Client: How does a small protein grip a site where hydrophobic side chains lie among charged residues and loops with exposed backbone? The target is the bifunctional 4-hydroxy-2-oxoglutarate aldolase/2-dehydro-3-deoxy-phosphogluconate aldolase from Alteromonadaceae.

Its sequence is: MYGIRNLLKGAPILPIVQADTVEQALAVAEAVKNSGLKNIEVVRRTAVAADAVTAIRQKFPELVVGMGTILTTSQIAEAKAAGSQFIVTPTVSPTLLQALVEAELPFIPGTANAADILMAAEFGVKELKFFPAHLNGGAPMLKALSSIFQNIVFCPTGGVTQQNMTEYLALPNVFAVGGSWMLPTEMVKAGNWQGLTDLCAQALSAFDNEAAA

The starting minibinder, 94 residues long, is: DDDDEAELEVTLKNRGKLRVHYTPKGISLHSLNREDYKIYAFASKDGLKIILSVKKNGEWLMDGFWIPREKLSEEHKFEFNGDPDYTLTVTRIN

Predicted structure:
Amino acid sequence: MYGIRNLLKGAPILPIVQADTVEQALAVAEAVKNSGLKNIEVVRRTAVAADAVTAIRQKFPELVVGMGTILTTSQIAEAKAAGSQFIVTPTVSPTLLQALVEAELPFIPGTANAADILMAAEFGVKELKFFPAHLNGGAPMLKALSSIFQNIVFCPTGGVTQQNMTEYLALPNVFAVGGSWMLPTEMVKAGNWQGLTDLCAQALSAFDNEAAA
Amino acid sequence: DDDDEAELEVTLKNRGKLRVHYTPKGISLHSLNREDYKIYAFASKDGLKIILSVKKNGEWLMDGFWIPREKLSEEHKFEFNGDPDYTLTVTRIN
């Protein structure tokens, strides 16, 4: 019924984590929560990814938790069984898109070019990942795409940094940015959880909170 | 010259106001977060994007609005998902 943007409550930042253990995933999720961020994507690139999603859902029910790097129907089923609230794919195919629609969970399918975008649009999908953003023309490409795909909004992912996130977010066809710049691998491995909280909070600090009187 | 800097006010009817500082030379991001609604504003040389999220009947819904640069001196009114009780107004205040 409702798409990914409603699930994420219009949140403009989607932190992405790769965790080697469930305990590490829980510590990262706590750092994300303590920063004020409300959502997290766990990539399916380690054996613990499904267990990590389940554990985060149980311990931090206030976070919206999804699973990324999904490529097949069986991986969609795995993500759903783990308790994922949304699914992210790095790319699209007709088979993958059909399976995503049938899963009845919010999802963000990955697209790299106009052909991918048109394929997703033919399935009625309007919220897309643009991935890897920096290798496919970045913000200038997304700006050009806005005149062609006027009903499509993107979450650029790949090469997003504290410095360039504002350029993406200012585009009319961007609904969020995704990435791991606030969760550097060396801090995760070192167990520097406060450092991660600080970087996540720094990403949020790009927004001035100026309520008018 | 209205094309340089501007102060804009984004008002959600009967709820709250977000001040937006617009400059044609840069990008500024603004937010107002409350228990039952959130406003994000993204200002750049090309225009103003606004994302409004509202909690209605226990569920969060969102809508997005775009105002091109050349129309920022005009008042704009948007209804959130067609609901006049959630009218968003953008006004230039200087």
């Amino acid at each position: 019924m409702y798409g990914i943007r409603n699930l994420l409550k219009g949140a403009p930042i989607l932190p992405i984590v790769q965790a080697d253990t469930v305990e590490q995933a829980l510590a990262v999720a706590e750092a994300v929560k303590n920063s004020g961020l409300k959502n997290i994507e766990v990539v399916r690139r380690t054996a613990v990814a499904a267990d990590a999603v389940t554990a985060i859902r149980q311990k931090f029910p206030e976070l919206v938790v999804g699973m990324g790097t999904i490529l097949t129907t069986s991986q969609i089923a795995e993500a759903k069984a783990a308790g994922s609230q949304f699914i992210v794919t790095p790319t699209v195919s007709p088979t993958l898109l059909q399976a995503l629609v049938e899963a009845e969970l919010p999802f963000i399918p990955g697209t790299a070019n106009a052909a991918d975008i048109l394929m997703a649009a033919e399935f009625g999908v309007k919220e897309l990942k643009f991935f890897p953003a920096h290798l496919n023309g970045g913000a200038p490409m997304l700006k050009a795409l806005s005149s062609i795909f006027q009903n499509i909004v993107f979450c650029p992912t790949g090469g997003v940094t504290q410095q360039n996130m504002t350029e993406y977010l200012a585009l009319p066809n961007v609904f969020a940015v995704g990435g791991s710049w606030m969760l550097p691998t060396e801090m995760v491995k070192a167990g520097n959880w406060q450092g991660l909280t600080d970087l996540c909070a720094q990403a949020l600090s790009a927004f001035d909170n100026e309520a008018a009187a | 010259d209205d094309d340089d800097e501007a102060e804009l006010e984004v008002t959600l009817k009967n709820r709250g106001k977000l001040r937006v500082h617009y400059t044609p030379k840069g990008i500024s991001l603004h937010s107002l977060n409350r228990e039952d609604y959130k406003i994000y504003a993204f200002a750049s040389k090309d225009g103003l994007k606004i994302i409004l999220s509202v909690k209605k009947n226990g569920e969060w819904l969102m809508d997005g609005f775009w105002i091109p640069r050349e129309k920022l001196s005009e008042e704009h009114k948007f209804e959130f998902n067609g609901d006049p009780d959630y009218t968003l107004t953008v006004t230039r205040i200087n």

Consultant: It has to cover the nonpolar surface while supplying hydrogen bonds to the polar groups it shields from water. All structures and binding effects here are computed, with no experimental measurement behind them. Each step mutates the parent, meaning the best design so far, and is judged against it.

Client: The first step makes Leu61→Phe and Gly64→Leu in binder strand 6. Leu61 rests against target Tyr2, while Gly64 has no stable contact. What happens?

Consultant: The pair is predicted to be advantageous and becomes the parent. Phe61 grazes target Asn6, and Leu64 lightly touches target Arg5, Val153, Pro172 and Val174. Backbone hydrogen bonds along the target's C-terminal tail also rearrange. Leucine may fill space that glycine leaves empty, though neither mutation can be credited alone.

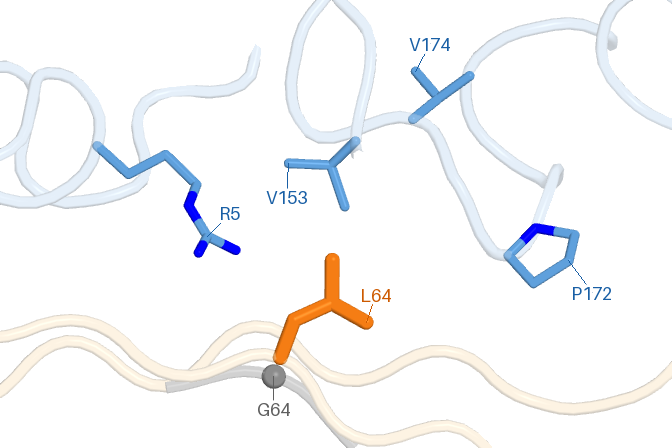
Gly64→Leu is shown with the old residue gray, the new one orange, and target Arg5, Val153, Pro172 and Val174 blue. Here and below, any dashes link polar atoms that lie close in one sampled model; the discussion ignores those that don't recur across predictions.

Client: What about Ser31→Met with Met62→Trp? In strand 3, Ser31 touches target Phe207 and hydrogen-bonds with Asp208, Asn209 and Glu210. In strand 6, Met62 contacts target Arg5 and Asn6.

Consultant: Predicted affinity is lower, so the parent stays. Met31 loses the bonds to target Asn209 and Glu210, and Trp62 reaches target Gly10 and Phe175 but loses a backbone bond to Asn6. The extra packing probably fails to repay the hydrogen bonds.

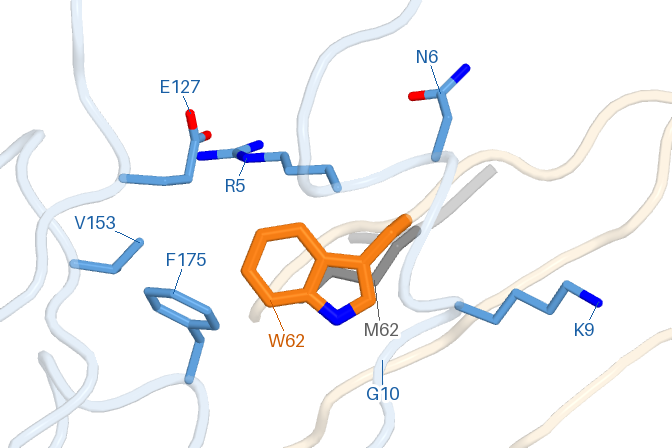
Met62→Trp is shown near target Arg5, Asn6, Gly10 and Phe175.

Client: Suppose that same serine changes by Ser31→Asp, together with Ser53→Thr. In strand 5, Ser53 hydrogen-bonds to the backbone of target Lys9 and Gly10.

Consultant: That is predicted to be severely damaging. No reliable bound arrangement emerges, so the new contacts are unknown. Aspartate might be repelled by target Asp208 and Glu210, or threonine's methyl group might crowd the loop.

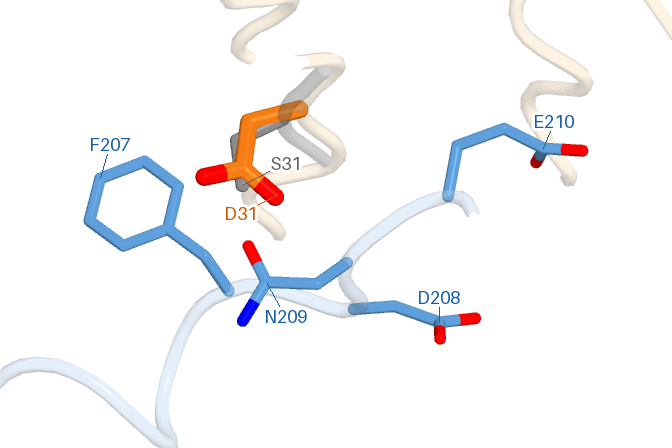
Ser31→Asp is overlaid on the parent's pose beside target Phe207, Asp208, Asn209 and Glu210.

Client: In strand 2, Leu18 lies against target Glu210. How does Leu18→Phe fare?

Consultant: This variant is predicted to bind far more weakly. Phe18 still meets the same glutamate, so the contacts do not explain the drop.

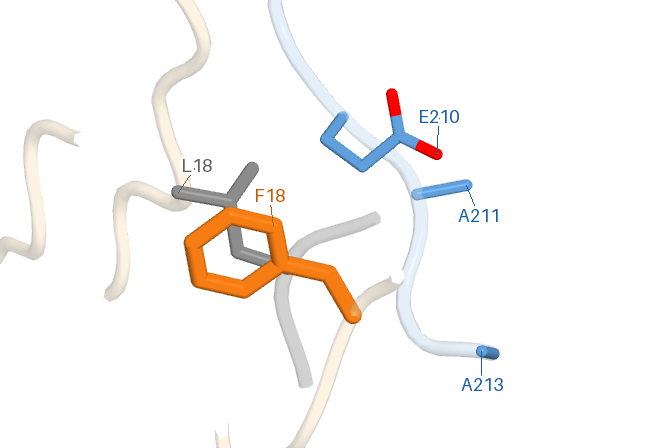
Leu18→Phe is shown with target Glu210, Ala211 and Ala213.

Client: And Leu18→Phe combined with Lys45→Arg? Lys45 sits in a binder loop, close to the like charge of target Lys143.

Consultant: Predicted affinity is again much lower. Phe18 stays against target Glu210, and Arg45 has no lasting partner. Any relief of charge repulsion seems too small to offset the phenylalanine in this parent.

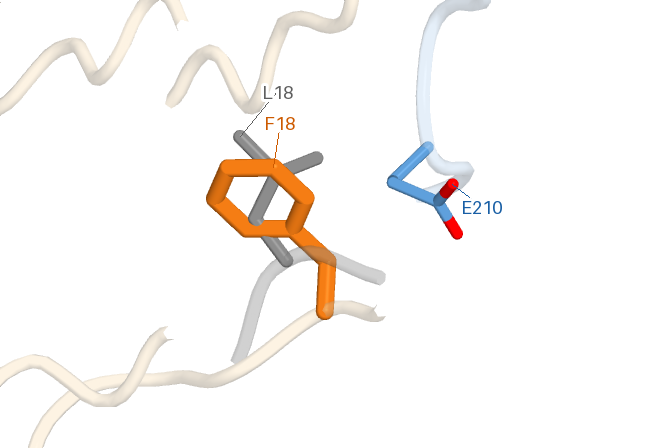
Leu18→Phe is shown beside target Glu210.

Client: Next come Leu29→Val and Ser44→Leu. Leu29, in strand 3, contacts target Thr166, Ala206 and Phe207 and pairs its backbone with Asp208. Ser44, in strand 4, skims target Ala170.

Consultant: Together they are predicted to be strongly deleterious, and the binder cannot be placed with confidence. Valine may be too short to span the two target helices, or leucine too large for the serine's space.

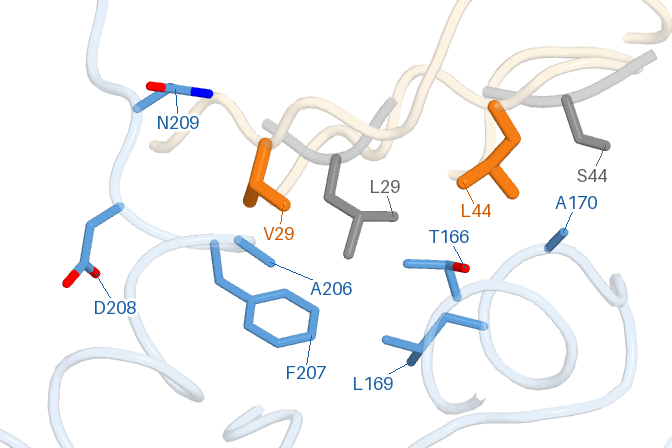
Leu29→Val and Ser44→Leu are shown near target Thr166, Ala170, Ala206 and Phe207.

Client: What of Ile27→Ala with Phe42→Gln? The loop residue Ile27 touches target Thr166 and Ala170, and Phe42, in strand 4, nestles against target Pro12, Leu169 and Phe207.

Consultant: Predicted affinity is far lower, with no trustworthy model of the complex. Both mutations remove hydrophobic surface facing a largely nonpolar patch, a plausible cause, though their shares cannot be separated.

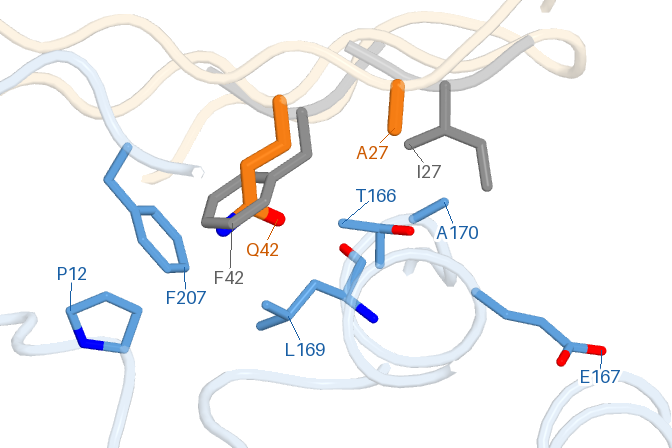
Phe42→Gln and Ile27→Ala are shown with target Pro12, Thr166, Leu169, Ala170 and Phe207.

Client: Consider Asp46→Gln and Lys49→Arg. From its loop, Asp46 forms a salt bridge with target Lys143. In strand 5, Lys49 hydrogen-bonds to the backbone of target Leu169, Leu171 and Val174 and touches Pro172.

Consultant: The step is predicted to be highly damaging and leaves the bound geometry uncertain. Glutamine lacks the charge for the salt bridge, and arginine's flat guanidinium may fit poorly among carbonyls that surround lysine's compact ammonium group. Either could be responsible.

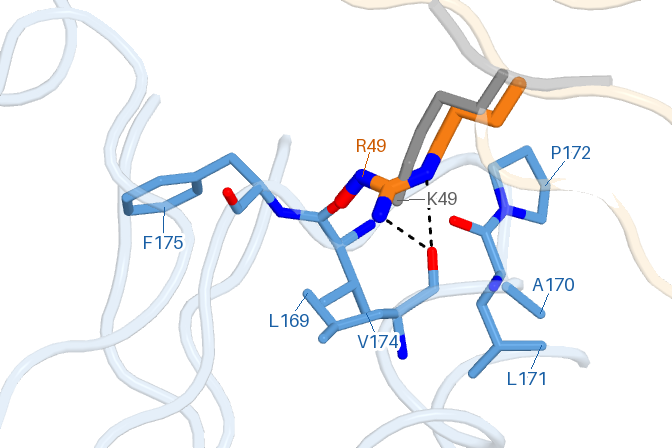
Lys49→Arg is shown near target Leu169, Leu171, Pro172 and Val174.

Client: Tyr40, in strand 4, leans on target Pro12 and Phe207. What does Tyr40→Phe do?

Consultant: The mutant is predicted to bind much more weakly. The ring keeps both partners, although binder Arg34 loses touch with target Ala212. Since only a hydroxyl is removed, a polar tip may matter here, but the contacts do not show why.

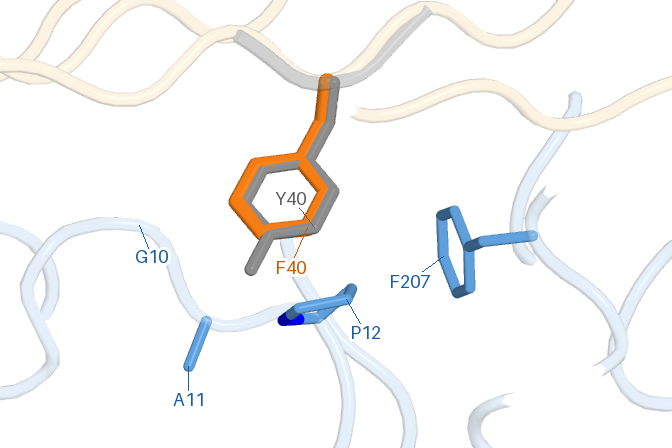
Tyr40→Phe is shown with target Gly10, Ala11, Pro12 and Phe207.

Client: How about Phe61→Tyr and Trp66→Tyr in strand 6? Phe61 grazes target Asn6, and Trp66 lies on target Pro172.

Consultant: They are predicted to be deleterious. Each tyrosine keeps its predecessor's contact, leaving the cause unclear. Perhaps the smaller ring covers the proline less well.

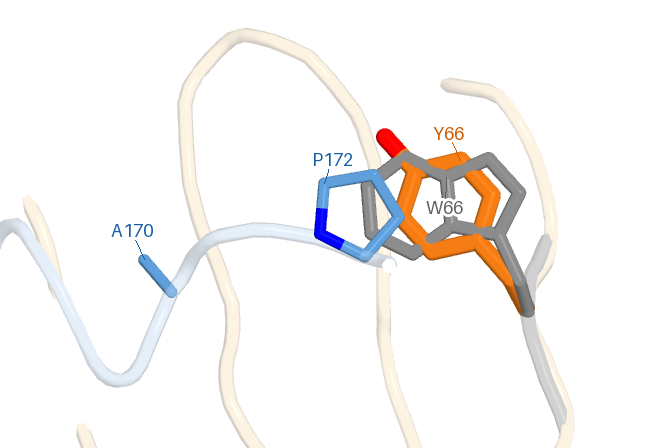
Trp66→Tyr is shown beside target Ala170 and Pro172.

Client: Thr23 sits in a binder loop without a persistent target contact. What follows from Thr23→Ser?

Consultant: Predicted affinity is higher, and Ser23 is carried forward in the new parent. Serine has no persistent contact either, so the interface offers no explanation. An effect on the loop's own shape is possible.

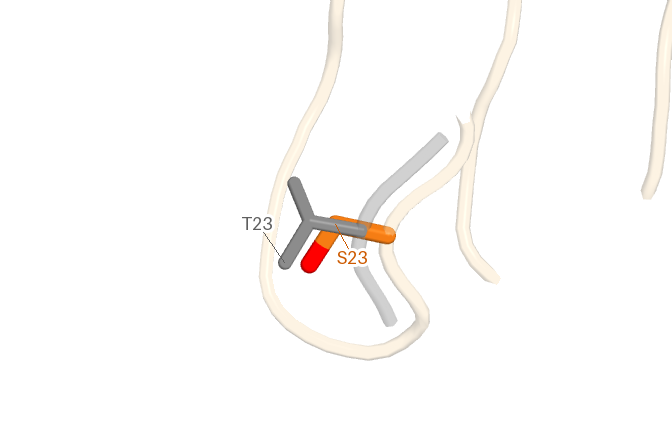
Thr23→Ser is shown with no target residue close enough to draw.

Client: Now take Tyr40→Arg with Asp63→Glu. Tyr40 contacts target Pro12 and Phe207, while Asp63, in strand 6, has no regular partner.

Consultant: This design is predicted to bind more tightly and becomes the parent. Arg40 keeps target Phe207 and hydrogen-bonds to the backbone of Gly10, while Glu63 brushes target Arg5. Binder Ser31 and Asn33 gain bonds to the Phe207 backbone, though binder Leu29 loses some packing. Arginine may work by offering a nonpolar stem and a polar tip, which would fit the phenylalanine result, but Glu63 could also contribute.

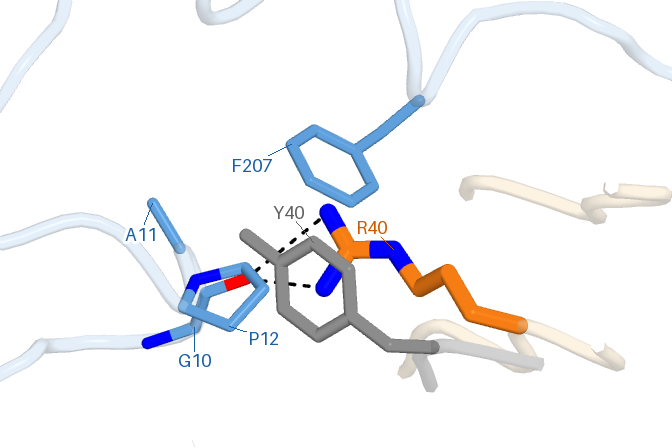
Tyr40→Arg is shown with target Gly10, Ala11, Pro12 and Phe207.

Client: In this parent, Phe61 rests on target Tyr2 and Asn6. What if it reverts, Phe61→Leu?

Consultant: The reversion is predicted to be neutral, and the parent keeps Phe61. Leucine touches the same two residues, suggesting that an aromatic ring is unnecessary there.

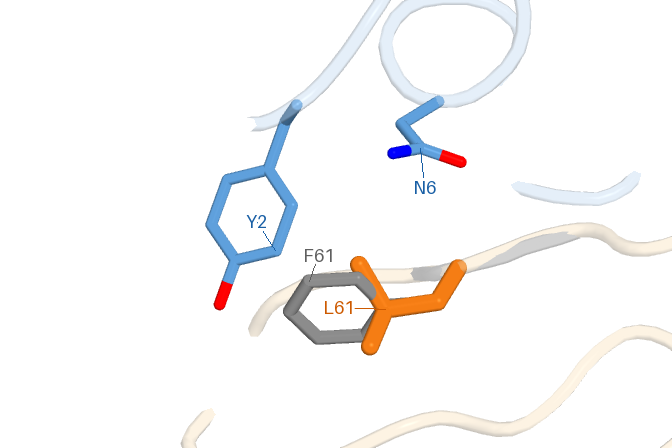
Phe61→Leu is shown beside target Tyr2 and Asn6.

Client: And Ile27→Leu? That loop isoleucine now contacts target Thr166 and Glu167.

Consultant: It is predicted to be tolerated, with no clear gain, and is not adopted. Leu27 keeps both contacts, and binder His30 picks up target Ala212. Either aliphatic shape seems to serve.

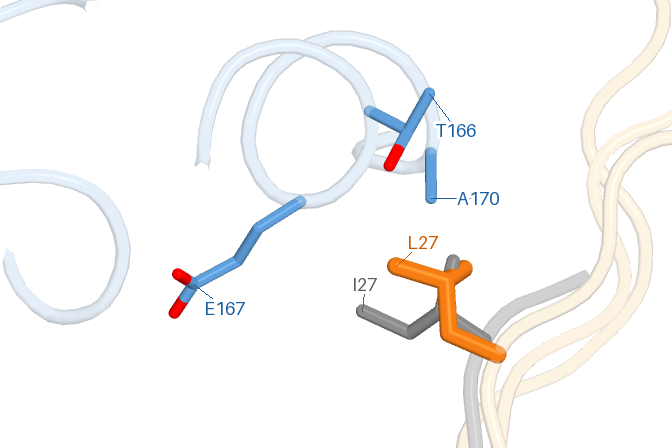
Ile27→Leu is shown with target Thr166, Glu167 and Ala170.

Client: In strand 6, Glu59 just reaches target Tyr2, and Trp60 covers target Lys9 and Gly10. What do Glu59→Ile and Trp60→Leu bring?

Consultant: Predicted affinity is much lower. Ile59 settles against target Tyr2, and Leu60 keeps both partners while adding a backbone bond to target Asn6. However, binder Ile27, Asn33 and Lys38 each lose a contact. Leucine may be a poor substitute for the broad indole, though losing the glutamate could matter too.

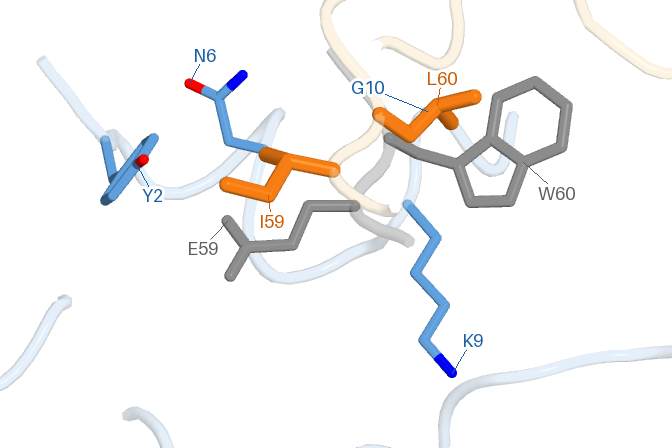
Trp60→Leu and Glu59→Ile are shown near target Tyr2, Asn6, Lys9 and Gly10.

Client: Met62 now lies among target Arg5, Pro12 and Phe175, with its backbone bonded to Asn6. How does Met62→Ser compare?

Consultant: It is predicted to be very damaging. Ser62 hydrogen-bonds to the backbone of target Gly10 but gives up methionine's contacts. One polar bond apparently cannot replace a long side chain filling a mostly hydrophobic space.

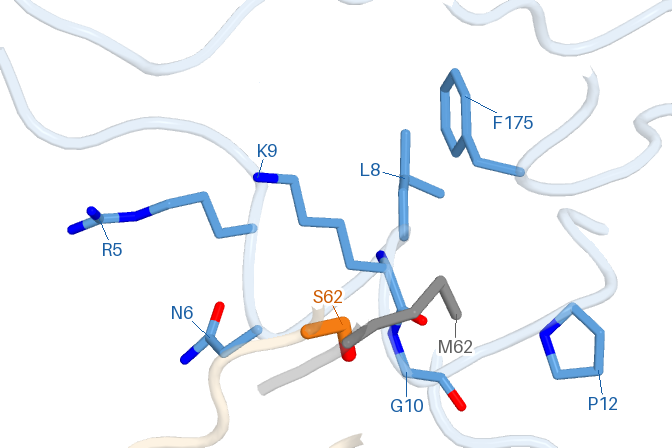
Met62→Ser is shown with target Arg5, Asn6, Gly10, Pro12 and Phe175.

Client: What about Leu18→Phe with Phe61→Trp? Leu18 now touches target Ala211, and Phe61 meets target Tyr2 and Asn6.

Consultant: The combination is predicted to be neutral, so the parent stands. Both positions keep their partners, and binder Arg19 gains a backbone bond with target Ala212. Phe18 may be easier to accommodate now that the target's tail sits differently, or Trp61 may compensate for it.

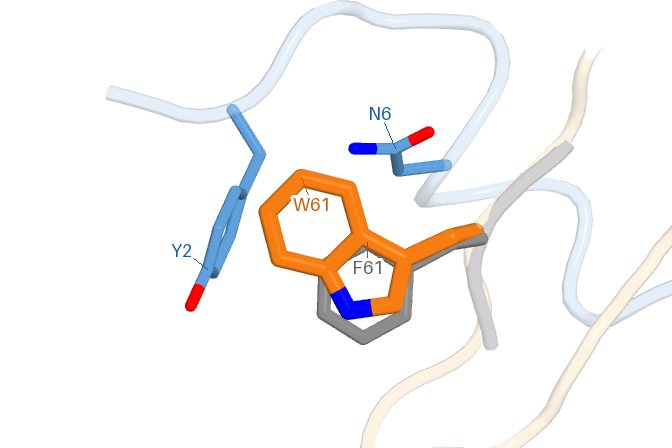
Phe61→Trp is shown beside target Tyr2 and Asn6.

Client: Glu59→Lys reverses the charge of the residue that skims target Tyr2. What is the effect?

Consultant: The variant is predicted to bind more weakly. Lys59 makes no sustained contact, and binder Leu64 loses target Val153. A positive charge may be unwelcome near the target segment bearing Arg5 and Lys9. Both steps that remove Glu59 fare worse, hinting that its acid group helps.

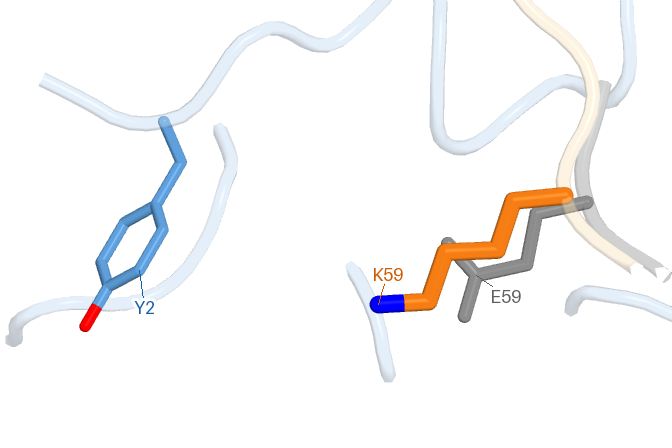
Glu59→Lys is shown beside target Tyr2.

Client: Which design is best overall?

Consultant: It is the one carrying Thr23→Ser, Tyr40→Arg, Leu61→Phe, Asp63→Glu and Gly64→Leu. It is predicted to bind far more tightly than the starting design, and its interface is modelled with confidence.

Its sequence is: DDDDEAELEVTLKNRGKLRVHYSPKGISLHSLNREDYKIRAFASKDGLKIILSVKKNGEWFMELFWIPREKLSEEHKFEFNGDPDYTLTVTRIN

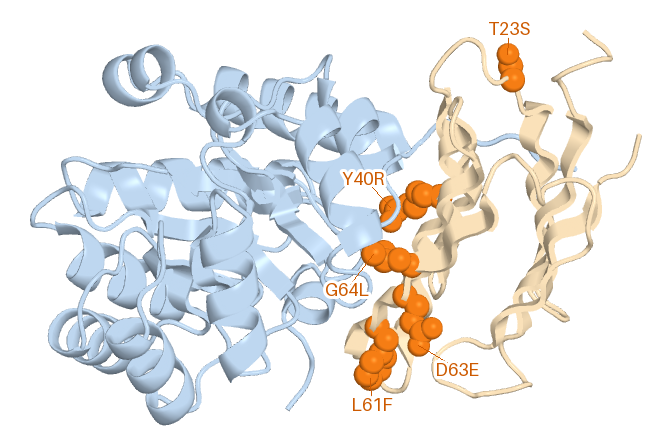
The whole final complex is shown with the target pale blue, the binder pale orange, and side chains that differ from the start as orange spheres.

Client: So what does this target want from a binder?

Consultant: The predictions favor a sheet with well-fitted hydrophobic side chains. Binder Leu29 and Phe42 meet target Phe207, Met62 and Leu64 meet target Phe175, Trp60 covers target Lys9 and Gly10, and Trp66 covers target Pro172. Met62 has the most direct support, since the others change only in pairs. Binder position 27 accepts isoleucine or leucine, and position 61 accepts leucine as readily as phenylalanine.

They also favor polar groups that satisfy the target's backbone: a small Ser31 along the tail, Lys49 among the carbonyls of target Leu169, Leu171 and Val174, and a residue such as arginine at position 40 that combines packing with a polar tip. Binder Asp46 supplies the countercharge to target Lys143.

They disfavor serine at binder position 62, phenylalanine at 40 and lysine at 59, while phenylalanine at 18 is risky depending on context. On the less certain evidence of paired mutations, they also argue against bulk or negative charge at 31, shrinking the main hydrophobic residues, and replacing Asp46 and Lys49.